Substitutions in an antibody Fv directed at a Heimdallarchaeota cytidine deaminase

The chosen site on this cytidine deaminase, from an unclassified Candidatus Heimdallarchaeota organism, runs from the end of a helix into loops where aromatic rings lie among small residues. A binder must cover this uneven surface while compensating any polar groups it shields from water. All structures and outcomes were computed, and none was confirmed by experiment.

Target: MEEDMILKLKKIAKEAMSKAYAPYSGFIVGAALLSEDEQIFSGCNIENKSLTPTVCAERTAIFKAISEGVLNFKAMGIITTDDNFTAPCGVCRQVMSEFMDDNFKIILFNNKGESKKYDFGYFFKGRFEPNSKIGNKKN

Starting Fv: VH: QVQLVQSGAEVRKPGASVKVSCKASGDTSYYHIISWVRQAPGQGLEWMGSIQNPRFPAAYAQKFQGRVTITADESTSTAYMELSSLRSEDTAIYYCARTGLGSPFPASWGKGTLVTVSS VL: DIQMTQSPSTLSASIGDRVTITCRASEGIDDKLAWYQQKPGKAPKLLIYKADSLQSGAPSRFSGSGSGTDFTLTISSLQPDDFATYYCQQAYDLSRTFGGGTKLEIK

In silico complex, binder last:
């Protein structure tokens, strides 16, 4: 992926992060989802008092893209206000696995302007298969 | 190193309104929650309301619902609290306070604005 | 709004004493509780957040405990600088209410 696109994803994710609704934790996250045809969909976290209805930035971006008819993706930039790199949570990884293969690129940005790049397969190693009658398979 | 600078003391008559400002300086590039908290003479801290991103409605204490309006201007990093239909019981020091990054709890406090309501 | 009941309202103690202040929420608030210290004429200062986490720069003689509805602030060995008023605050919901305060006085 080109350096210019990585910087663009960072800028868009940072702008999205500033719009987060995080009154319960104060922890804000932004995401920028890049489609194969180079459209970009942003998302921020949207908290609920109960943990379960909380929607992460990654899912917000994915849901926006899907709802507009875009189904093929190649990268996502994710930024937080943490000095450390923050990986997607388990729920977000599961939702991403529905639309993204192991080669999908994840770029994590920290509060210091640093980045780390991963393949999605690094984070997610046990895809749920629709034809399975036994639920989740390990690995 | 965030400083919260509040507007100066105010004197008002019963029935009037007052608007207090709170300007944040330093690192203001990220999401923060601004709370307004008052303290009448000899009394405890009383939460009045909070505003997060100005795109979202402010939250208000039930006691002040309908009399208090909290707003923010992102371009000037300034929050405002307006209290209407003032009574003598509204004489208090009014503080603004701001959360730190990744926290719902106020960590930075302004020095307070004395509002005196007298006939 | 979630109500926060703080006790005692006034506490007299001597330098070196172990002091305990309590705060009770009207409903479960998990660990979403903070403790503040306020001296006369000054704004409150954050001491403890998330029930038991010491704020940077706060003296280690301060500690917090509890979860759910019952919370405690403890000063292990009272110092002259600790004579102040202490408040708890919840941040479990948007109402962010304070307790009534505990004034800690020299005996």
């Amino acid at each position: 992926m080109e350096e210019d696109m990585i910087l663009k994803l960072k800028k868009i994710a940072k702008e999205a992060m500033s719009k987060a609704y995080a009154p319960y934790s104060g922890f804000i996250v932004g995401a920028a989802l890049l489609s194969e045809d180079e459209q970009i969909f942003s998302g921020c976290n949207i908290e609920n008092k109960s943990l379960t209805p909380t929607v992460c930035a990654e899912r917000t971006a994915i849901f926006k893209a899907i709802s507009e008819g875009v189904l093929n993706f190649k990268a996502m930039g994710i930024i937080t206000t943490d000095d450390n790199f923050t990986a997607p949570c388990g729920v977000c990884r599961q939702v991403m696995s529905e639309f993204m293969d192991d080669n999908f690129k994840i770029i994590l940005f920290n509060n210091k302007g640093e980045s780390k790049k991963y393949d999605f397969g690094y984070f997610f190693k046990g895809r749920f298969e629709p034809n399975s009658k036994i639920g989740n398979k390990k690995n | 190193q965030v400083q919260l600078v509040q507007s100066g003391a105010e004197v008002r008559k019963p029935g009037a309104s007052v608007k207090v400002s709170c300007k944040a300086s330093g690192d203001t590039s990220y999401y923060h929650i601004i709370s307004w908290v008052r303290q009448a003479p000899g009394q405890g801290l009383e939460w009045m309301g909070s505003i997060q991103n100005p795109r979202f409605p402010a939250a208000y204490a039930q006691k002040f619902q309908g009399r208090v309006t909290i707003t923010a201007d992102e371009s000037t990093s300034t929050a405002y609290m307006e209290l209407s239909s003032l009574r003598s019981e509204d004489t208090a020091i009014y503080y603004c306070a701001r959360t730190g990054l990744g926290s719902p709890f106020p960590a930075s406090w302004g020095k307070g604005t004395l509002v005196t309501v007298s006939s | 709004d979630i109500q926060m009941t703080q006790s005692p309202s006034t506490l007299s103690a001597s330098i070196g004493d172990r002091v305990t202040i309590t705060c009770r929420a009207s409903e479960g608030i998990d660990d979403k509780l903070a403790w503040y210290q306020q001296k006369p004429g000054k704004a409150p200062k954050l001491l403890i957040y998330k029930a038991d986490s010491l704020q940077s720069g706060a003296p280690s003689r301060f500690s917090g405990s509890g979860s759910g509805t019952d919370f405690t602030l403890t000063i292990s060995s009272l110092q002259p600088d600790d004579f102040a008023t202490y408040y708890c605050q919840q941040a479990y919901d948007l109402s962010r209410t304070f307790g009534g305060g505990t004034k800690l006085e020299i005996k």

H: and L: mark the binder's heavy and light chains, each numbered sequentially; unprefixed residues are the target's. Each step was compared with the parent sequence, the best design up to that point.

Step 1. What H:Gln52Glu/H:Arg55Asn did was sharply reduce predicted binding. In CDR-H2, H:Gln52 had grazed Tyr21 and Pro23, and H:Arg55 had rested against Lys19. The variant could not be placed reliably, but an acid beside the loop or the loss of arginine's reach may have been costly. The parent sequence was kept.

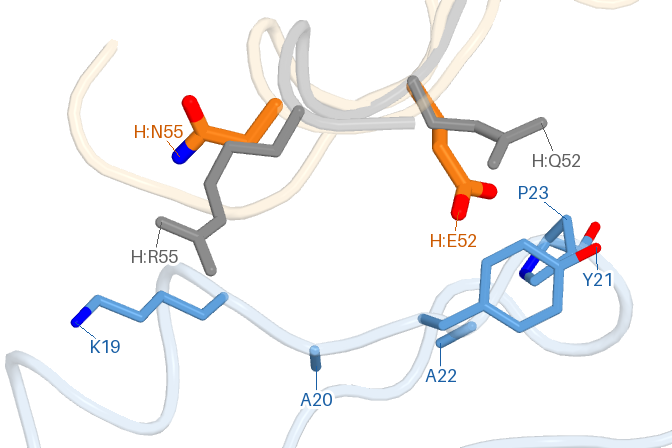
H:Gln52Glu/H:Arg55Asn laid onto the parent pose near Lys19 to Pro23, with old side chains gray, new ones orange and target residues blue. Only one of the repeated predictions is pictured each time, with dashes for its possible hydrogen bonds; the text counts only contacts that most of the models share.

Step 2. When the binder took on H:Tyr31Ile/H:Pro104Val, its predicted engagement was enhanced. In CDR-H1, H:Ile31 lay against Ser18, whereas the tyrosine had met Ile28. In CDR-H3, H:Val104 preserved proline's nonpolar contact with Tyr24 and Ser25. H:Gln52 gained contact with Ala22, while H:Ser103 lost its backbone hydrogen bond to Ser25. Compact side chains may have let the loops settle differently. Both substitutions entered the parent sequence.

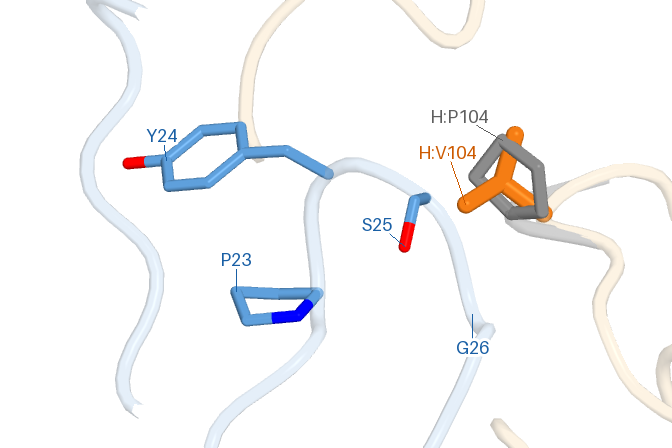
H:Pro104Val beside Pro23, Tyr24, Ser25 and Gly26.

Step 3. The outcome of H:Arg55Asn/H:Phe56Arg was a large predicted loss of binding. H:Arg55 had touched Lys19 and hydrogen-bonded to its backbone, while H:Phe56 lay against Tyr21. No dependable model emerged, so the cost of shortening one side chain and replacing an aromatic ring with a charge could only be inferred. Neither change was retained.

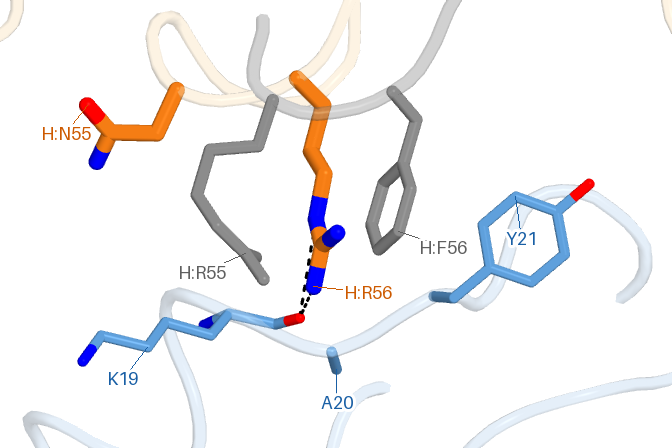
H:Arg55Asn/H:Phe56Arg near Lys19, Ala20 and Tyr21.

Step 4. Of the parent sequence and H:Gln52Glu/H:Leu101Ala/H:Gly102Pro/L:Lys32Glu, the better predicted binder was by far the parent, which was kept. H:Gln52 had hydrogen-bonded to the Ala20 and Ala22 backbone, H:Leu101 had contacted Thr81, and H:Gly102 had bonded backbone to backbone with Gly26. L:Lys32, in CDR-L1, only brushed Tyr24. Glutamate lacks glutamine's side-chain donor and proline lacks a backbone NH, but the variant's placement was too uncertain to assign blame.

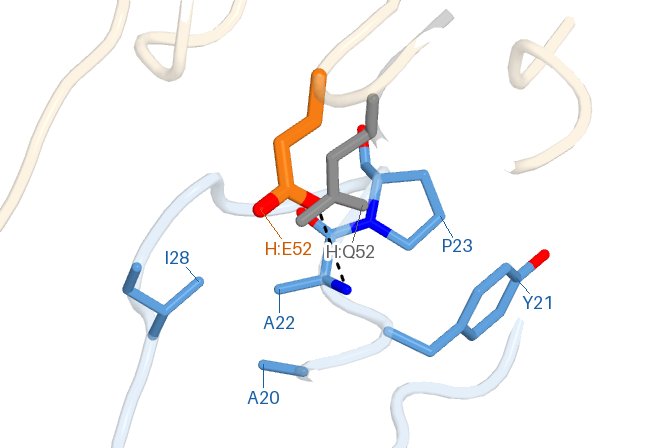
H:Gln52Glu beside Ala20 to Pro23 and Ile28.

Step 5. With H:Val104Ser/L:Tyr92Trp, the binder was predicted to hold the target more loosely. H:Ser104 exchanged valine's packing against Tyr24 and Ser25 for a hydrogen bond to the Tyr24 backbone. In CDR-L3, L:Trp92 only skimmed Tyr24 and Lys49, where tyrosine had rested against Lys49. H:Gly102 lost its bond to Gly26, although H:Ile33 gained contact with Gly26 and H:Gln52 with Pro23. The gains apparently did not repay the losses, and the variant was dropped.

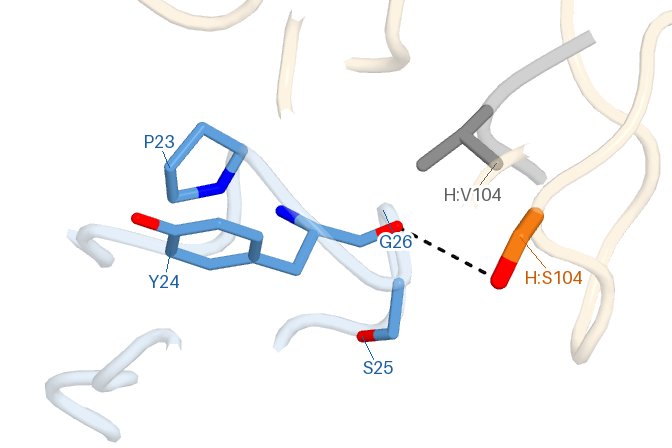
H:Val104Ser beside Pro23, Tyr24, Ser25 and Gly26.

Step 6. H:Phe56Trp/L:Leu94Gln greatly reduced predicted binding. H:Phe56 had met Tyr21, and L:Leu94 in CDR-L3 had covered Pro23 and Tyr24. The bulkier indole may have fitted poorly, or the polar amide may have been a poor partner for those rings; no credible complex was available to decide. The parent sequence stood.

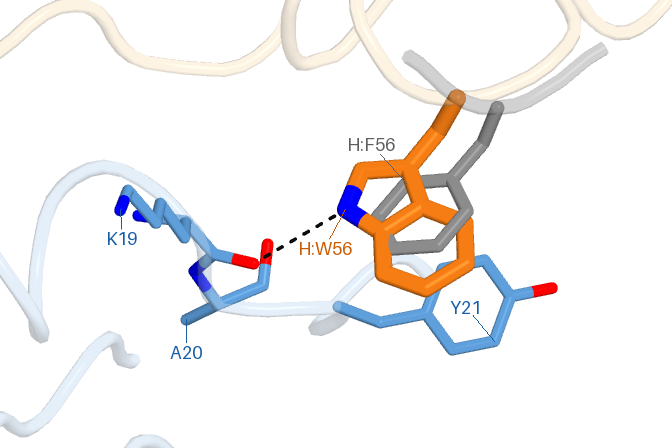
H:Phe56Trp near Lys19, Ala20 and Tyr21.

Step 7. On taking H:Gly102Thr/H:Ser103Thr, the binder had its predicted engagement severely impaired. H:Thr102 lost glycine's backbone bond to Gly26 and only grazed Ser25, Phe27 and Asp82. H:Thr103, like the serine, stayed marginal to Ser25 and Gly26. H:Ile31 left Ser18, while H:Tyr30 gained Ile28. Branched side chains plausibly hindered the close approach of CDR-H3, and both were discarded.

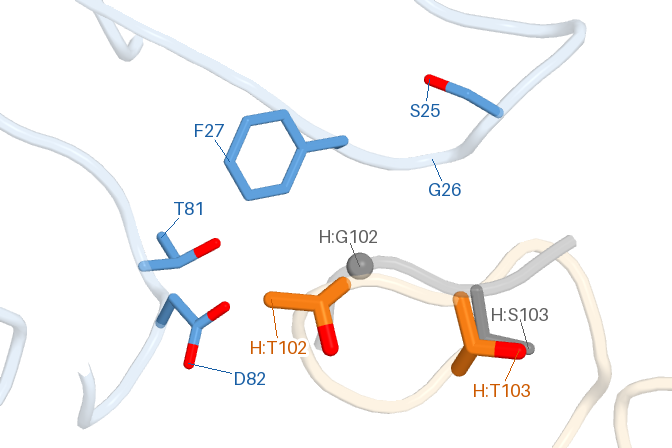
H:Gly102Thr/H:Ser103Thr near Ser25 to Phe27, Thr81 and Asp82.

Step 8. The outcome of H:Phe56Tyr/H:Leu101Ser/H:Val104Pro/L:Tyr92Lys was a predicted gain in binding. H:Tyr56 kept the ring contact with Tyr21 and added a hydrogen bond to the Lys19 backbone, as its hydroxyl would allow. H:Ser101 replaced leucine's packing against Thr81 with hydrogen bonding. The restored H:Pro104 met Tyr24 and Ser25 only lightly, and L:Lys92 gave up Lys49 and just brushed Tyr24.

Elsewhere, H:Asn53 bonded to the Ala20 backbone, H:Ile33 reached Gly26 and H:Gln52 reached Pro23, while H:Arg55 and H:Gly102 lost their bonds to Lys19 and Gly26. The new polar contacts may have outweighed these losses, though no substitution could be credited alone. All four were carried forward.

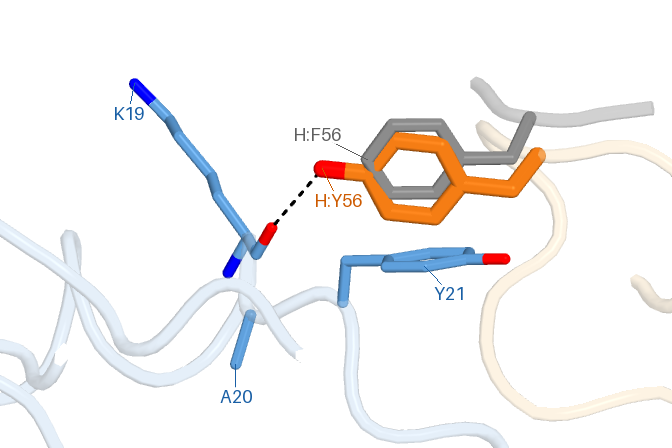
H:Phe56Tyr near Lys19, Ala20 and Tyr21.

Step 9. Between the parent sequence and H:Gln52Asp/H:Pro104Leu, the prediction strongly favored the parent, which remained in place. H:Gln52 had bonded to the Ala20 and Ala22 backbone and nestled against Ala22 and Pro23; H:Pro104 had skimmed Tyr24 and Ser25. The variant's pose was unresolved. Aspartate is shorter than glutamine and lacks its donor, and leucine may have crowded the loop.

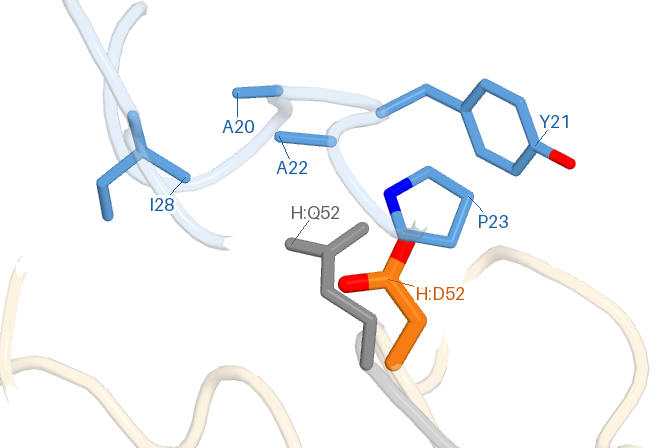
H:Gln52Asp beside Ala20 to Pro23 and Ile28.

Step 10. Once H:Ile31Val/H:Gln52Arg/H:Arg55Tyr/L:Leu94Trp was introduced, the binder was expected to bind far more loosely. The substitutions disturbed H:Ile31 at Ser18, H:Gln52 along the loop backbone, H:Arg55 at Ser18 and Lys19, and L:Leu94 at Pro23 and Tyr24. No reliable arrangement was found. Arginine can donate hydrogen bonds, so its bulk or charge, or that of the new aromatic rings, may have interfered instead. None was retained.

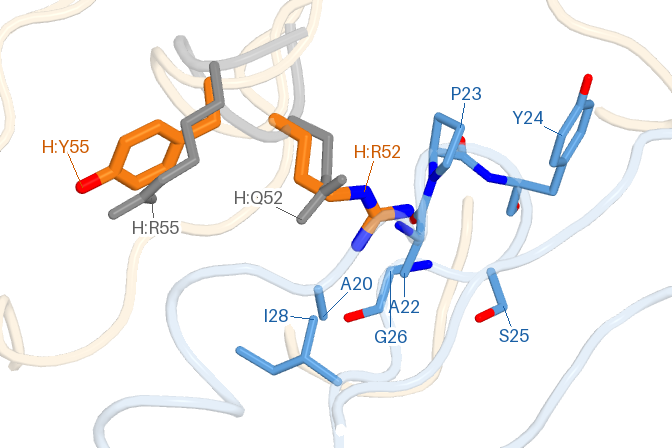
H:Gln52Arg/H:Arg55Tyr laid onto the parent pose near Ala20, Ala22 to Gly26 and Ile28.

Step 11. H:Ile31Asp/H:Pro106Thr boosted predicted binding. Where isoleucine had touched Ser18, H:Asp31 lay against Ile28 and Thr81 and hydrogen-bonded to Thr81, whose hydroxyl suits a carboxylate. H:Tyr30 lost contact with Thr81, and H:Gln52 and H:Ser101 lost their bonds to the backbone of Ala20 and Thr81, respectively. Neither residue at H:106, in CDR-H3, made steady target contact, although an effect on loop shape remained possible. Both substitutions joined the parent sequence.

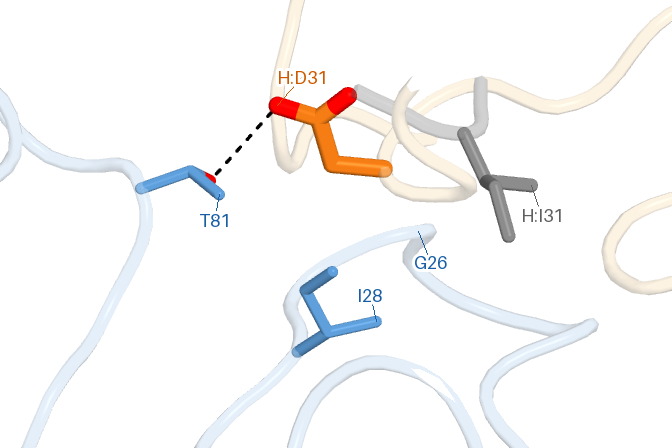
H:Ile31Asp near Gly26, Ile28 and Thr81, with the old binder laid onto the new pose.

Step 12. When the binder carried H:Ile33Leu/L:Asp93Arg, its modelled engagement was heavily impaired. H:Ile33 in CDR-H1 had fitted against Pro23, Ser25 and Gly26, whereas its isomer leucine only grazed Pro23, suggesting that the branch position mattered. In CDR-L3, L:Asp93 had brushed Tyr24, and L:Arg93 instead approached Lys49, a possibly repulsive pairing. The variant was set aside.

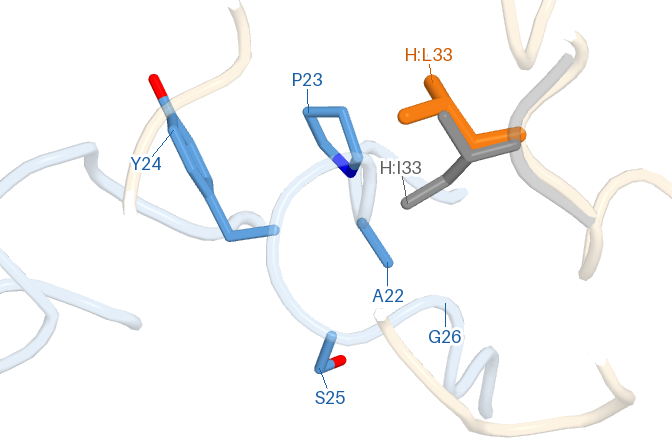
H:Ile33Leu beside Ala22 to Gly26.

Step 13. H:Gln52Ile/H:Ser101Thr resulted in a large predicted loss of binding, with no trustworthy pose. Isoleucine could not reproduce the hydrogen bond from the H:Gln52 side chain to the Ala22 backbone. H:Ser101 had by then only slight contact with Thr81, making H:52 the likelier cause. The parent sequence was unchanged.

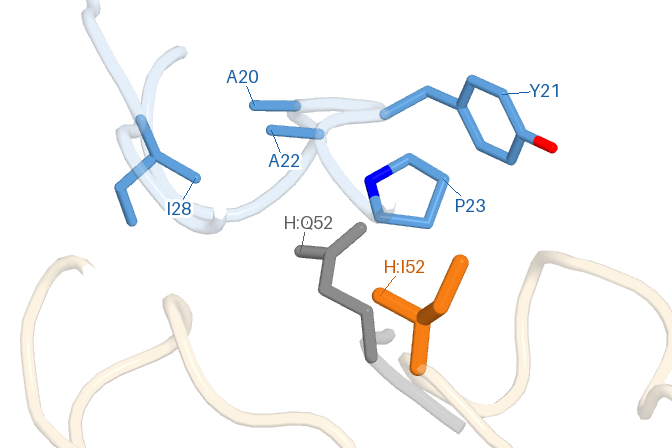
H:Gln52Ile beside Ala20 to Pro23 and Ile28.

Step 14. Of the parent sequence and H:Tyr30Met/H:Arg55Gln/H:Ser103Leu/H:Pro104Met, the parent was computed to bind much better and was kept. H:Tyr30 had been peripheral, H:Arg55 had met Lys19, and H:Ser103 and H:Pro104 had held Ser25 by a backbone bond and by packing. Longer CDR-H3 side chains may have obstructed this approach, but the variant's position remained undetermined.

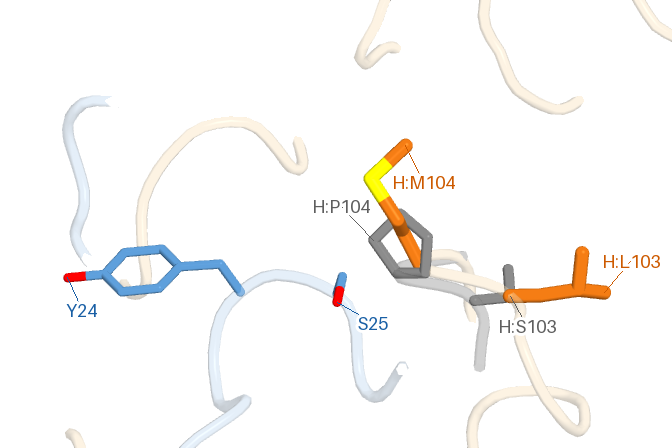
H:Ser103Leu/H:Pro104Met laid onto the parent pose near Tyr24 and Ser25.

Step 15. With H:Gly102Thr/H:Pro104Phe installed, the binder was predicted to bind much more weakly. H:Gly102 had skirted Ser25 to Phe27, and H:Pro104 had rested against Ser25. Both replacements added bulk near the target backbone, a plausible cause that the uncertain model could not confirm. Neither was retained.

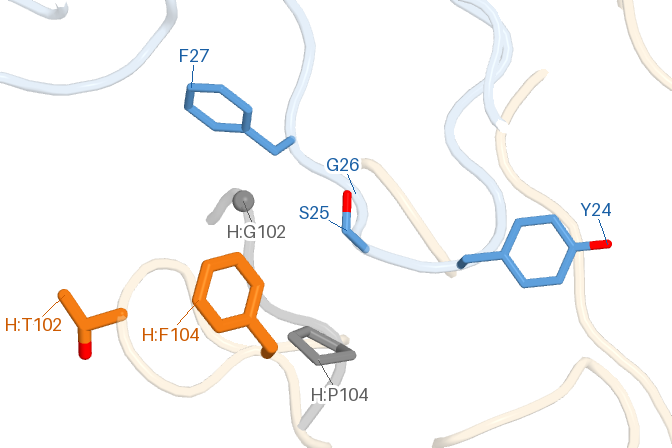
H:Gly102Thr/H:Pro104Phe laid onto the parent pose near Tyr24 to Phe27.

The best design was that of step 11, which differed from the start by H:Tyr31Asp/H:Phe56Tyr/H:Leu101Ser/H:Pro106Thr/L:Tyr92Lys. It had a confidently modelled interface and was predicted to bind far better than the starting Fv.

Final Fv: VH: QVQLVQSGAEVRKPGASVKVSCKASGDTSYDHIISWVRQAPGQGLEWMGSIQNPRYPAAYAQKFQGRVTITADESTSTAYMELSSLRSEDTAIYYCARTGSGSPFTASWGKGTLVTVSS VL: DIQMTQSPSTLSASIGDRVTITCRASEGIDDKLAWYQQKPGKAPKLLIYKADSLQSGAPSRFSGSGSGTDFTLTISSLQPDDFATYYCQQAKDLSRTFGGGTKLEIK

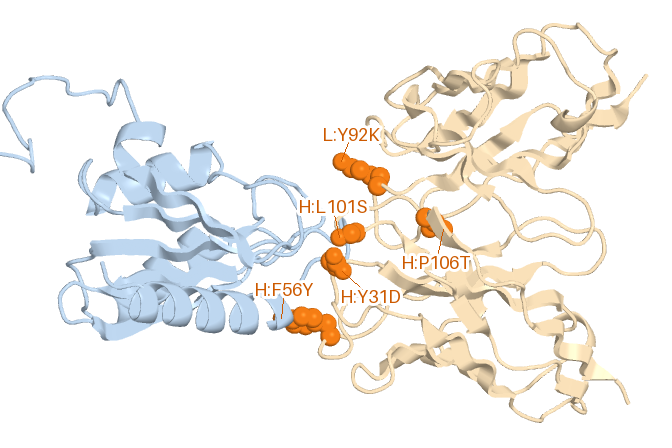
The final complex, with the target pale blue, the binder pale orange and side chains that differ from the start as orange spheres.

The predictions favored a binder that hydrogen-bonded to the target backbone between Ser18 and Ser25 and covered the intervening rings. CDR-H2 supplied neutral polar groups, with H:Gln52 bonding to Ala22, H:Asn53 to Ser18 and Ala20, and H:Tyr56 to Lys19 while also meeting Tyr21. The long H:Arg55 lay against Lys19. Nonpolar H:Ile33 and L:Leu94 covered Pro23 to Gly26, and the short, polar H:Asp31 suited Thr81. At the CDR-H3 tip, compact residues were preferred: glycine at H:102, serine at H:103, and proline or valine at H:104.

The predictions disfavored replacing H:Gln52, H:Arg55 or L:Leu94, placing arginine or tryptophan at H:56, and adding bulky residues at H:102 to H:104. Leucine at H:33 and serine at H:104 also appeared in weaker predicted binders. Because every step combined substitutions, these preferences were inferences, best supported where a position was varied repeatedly.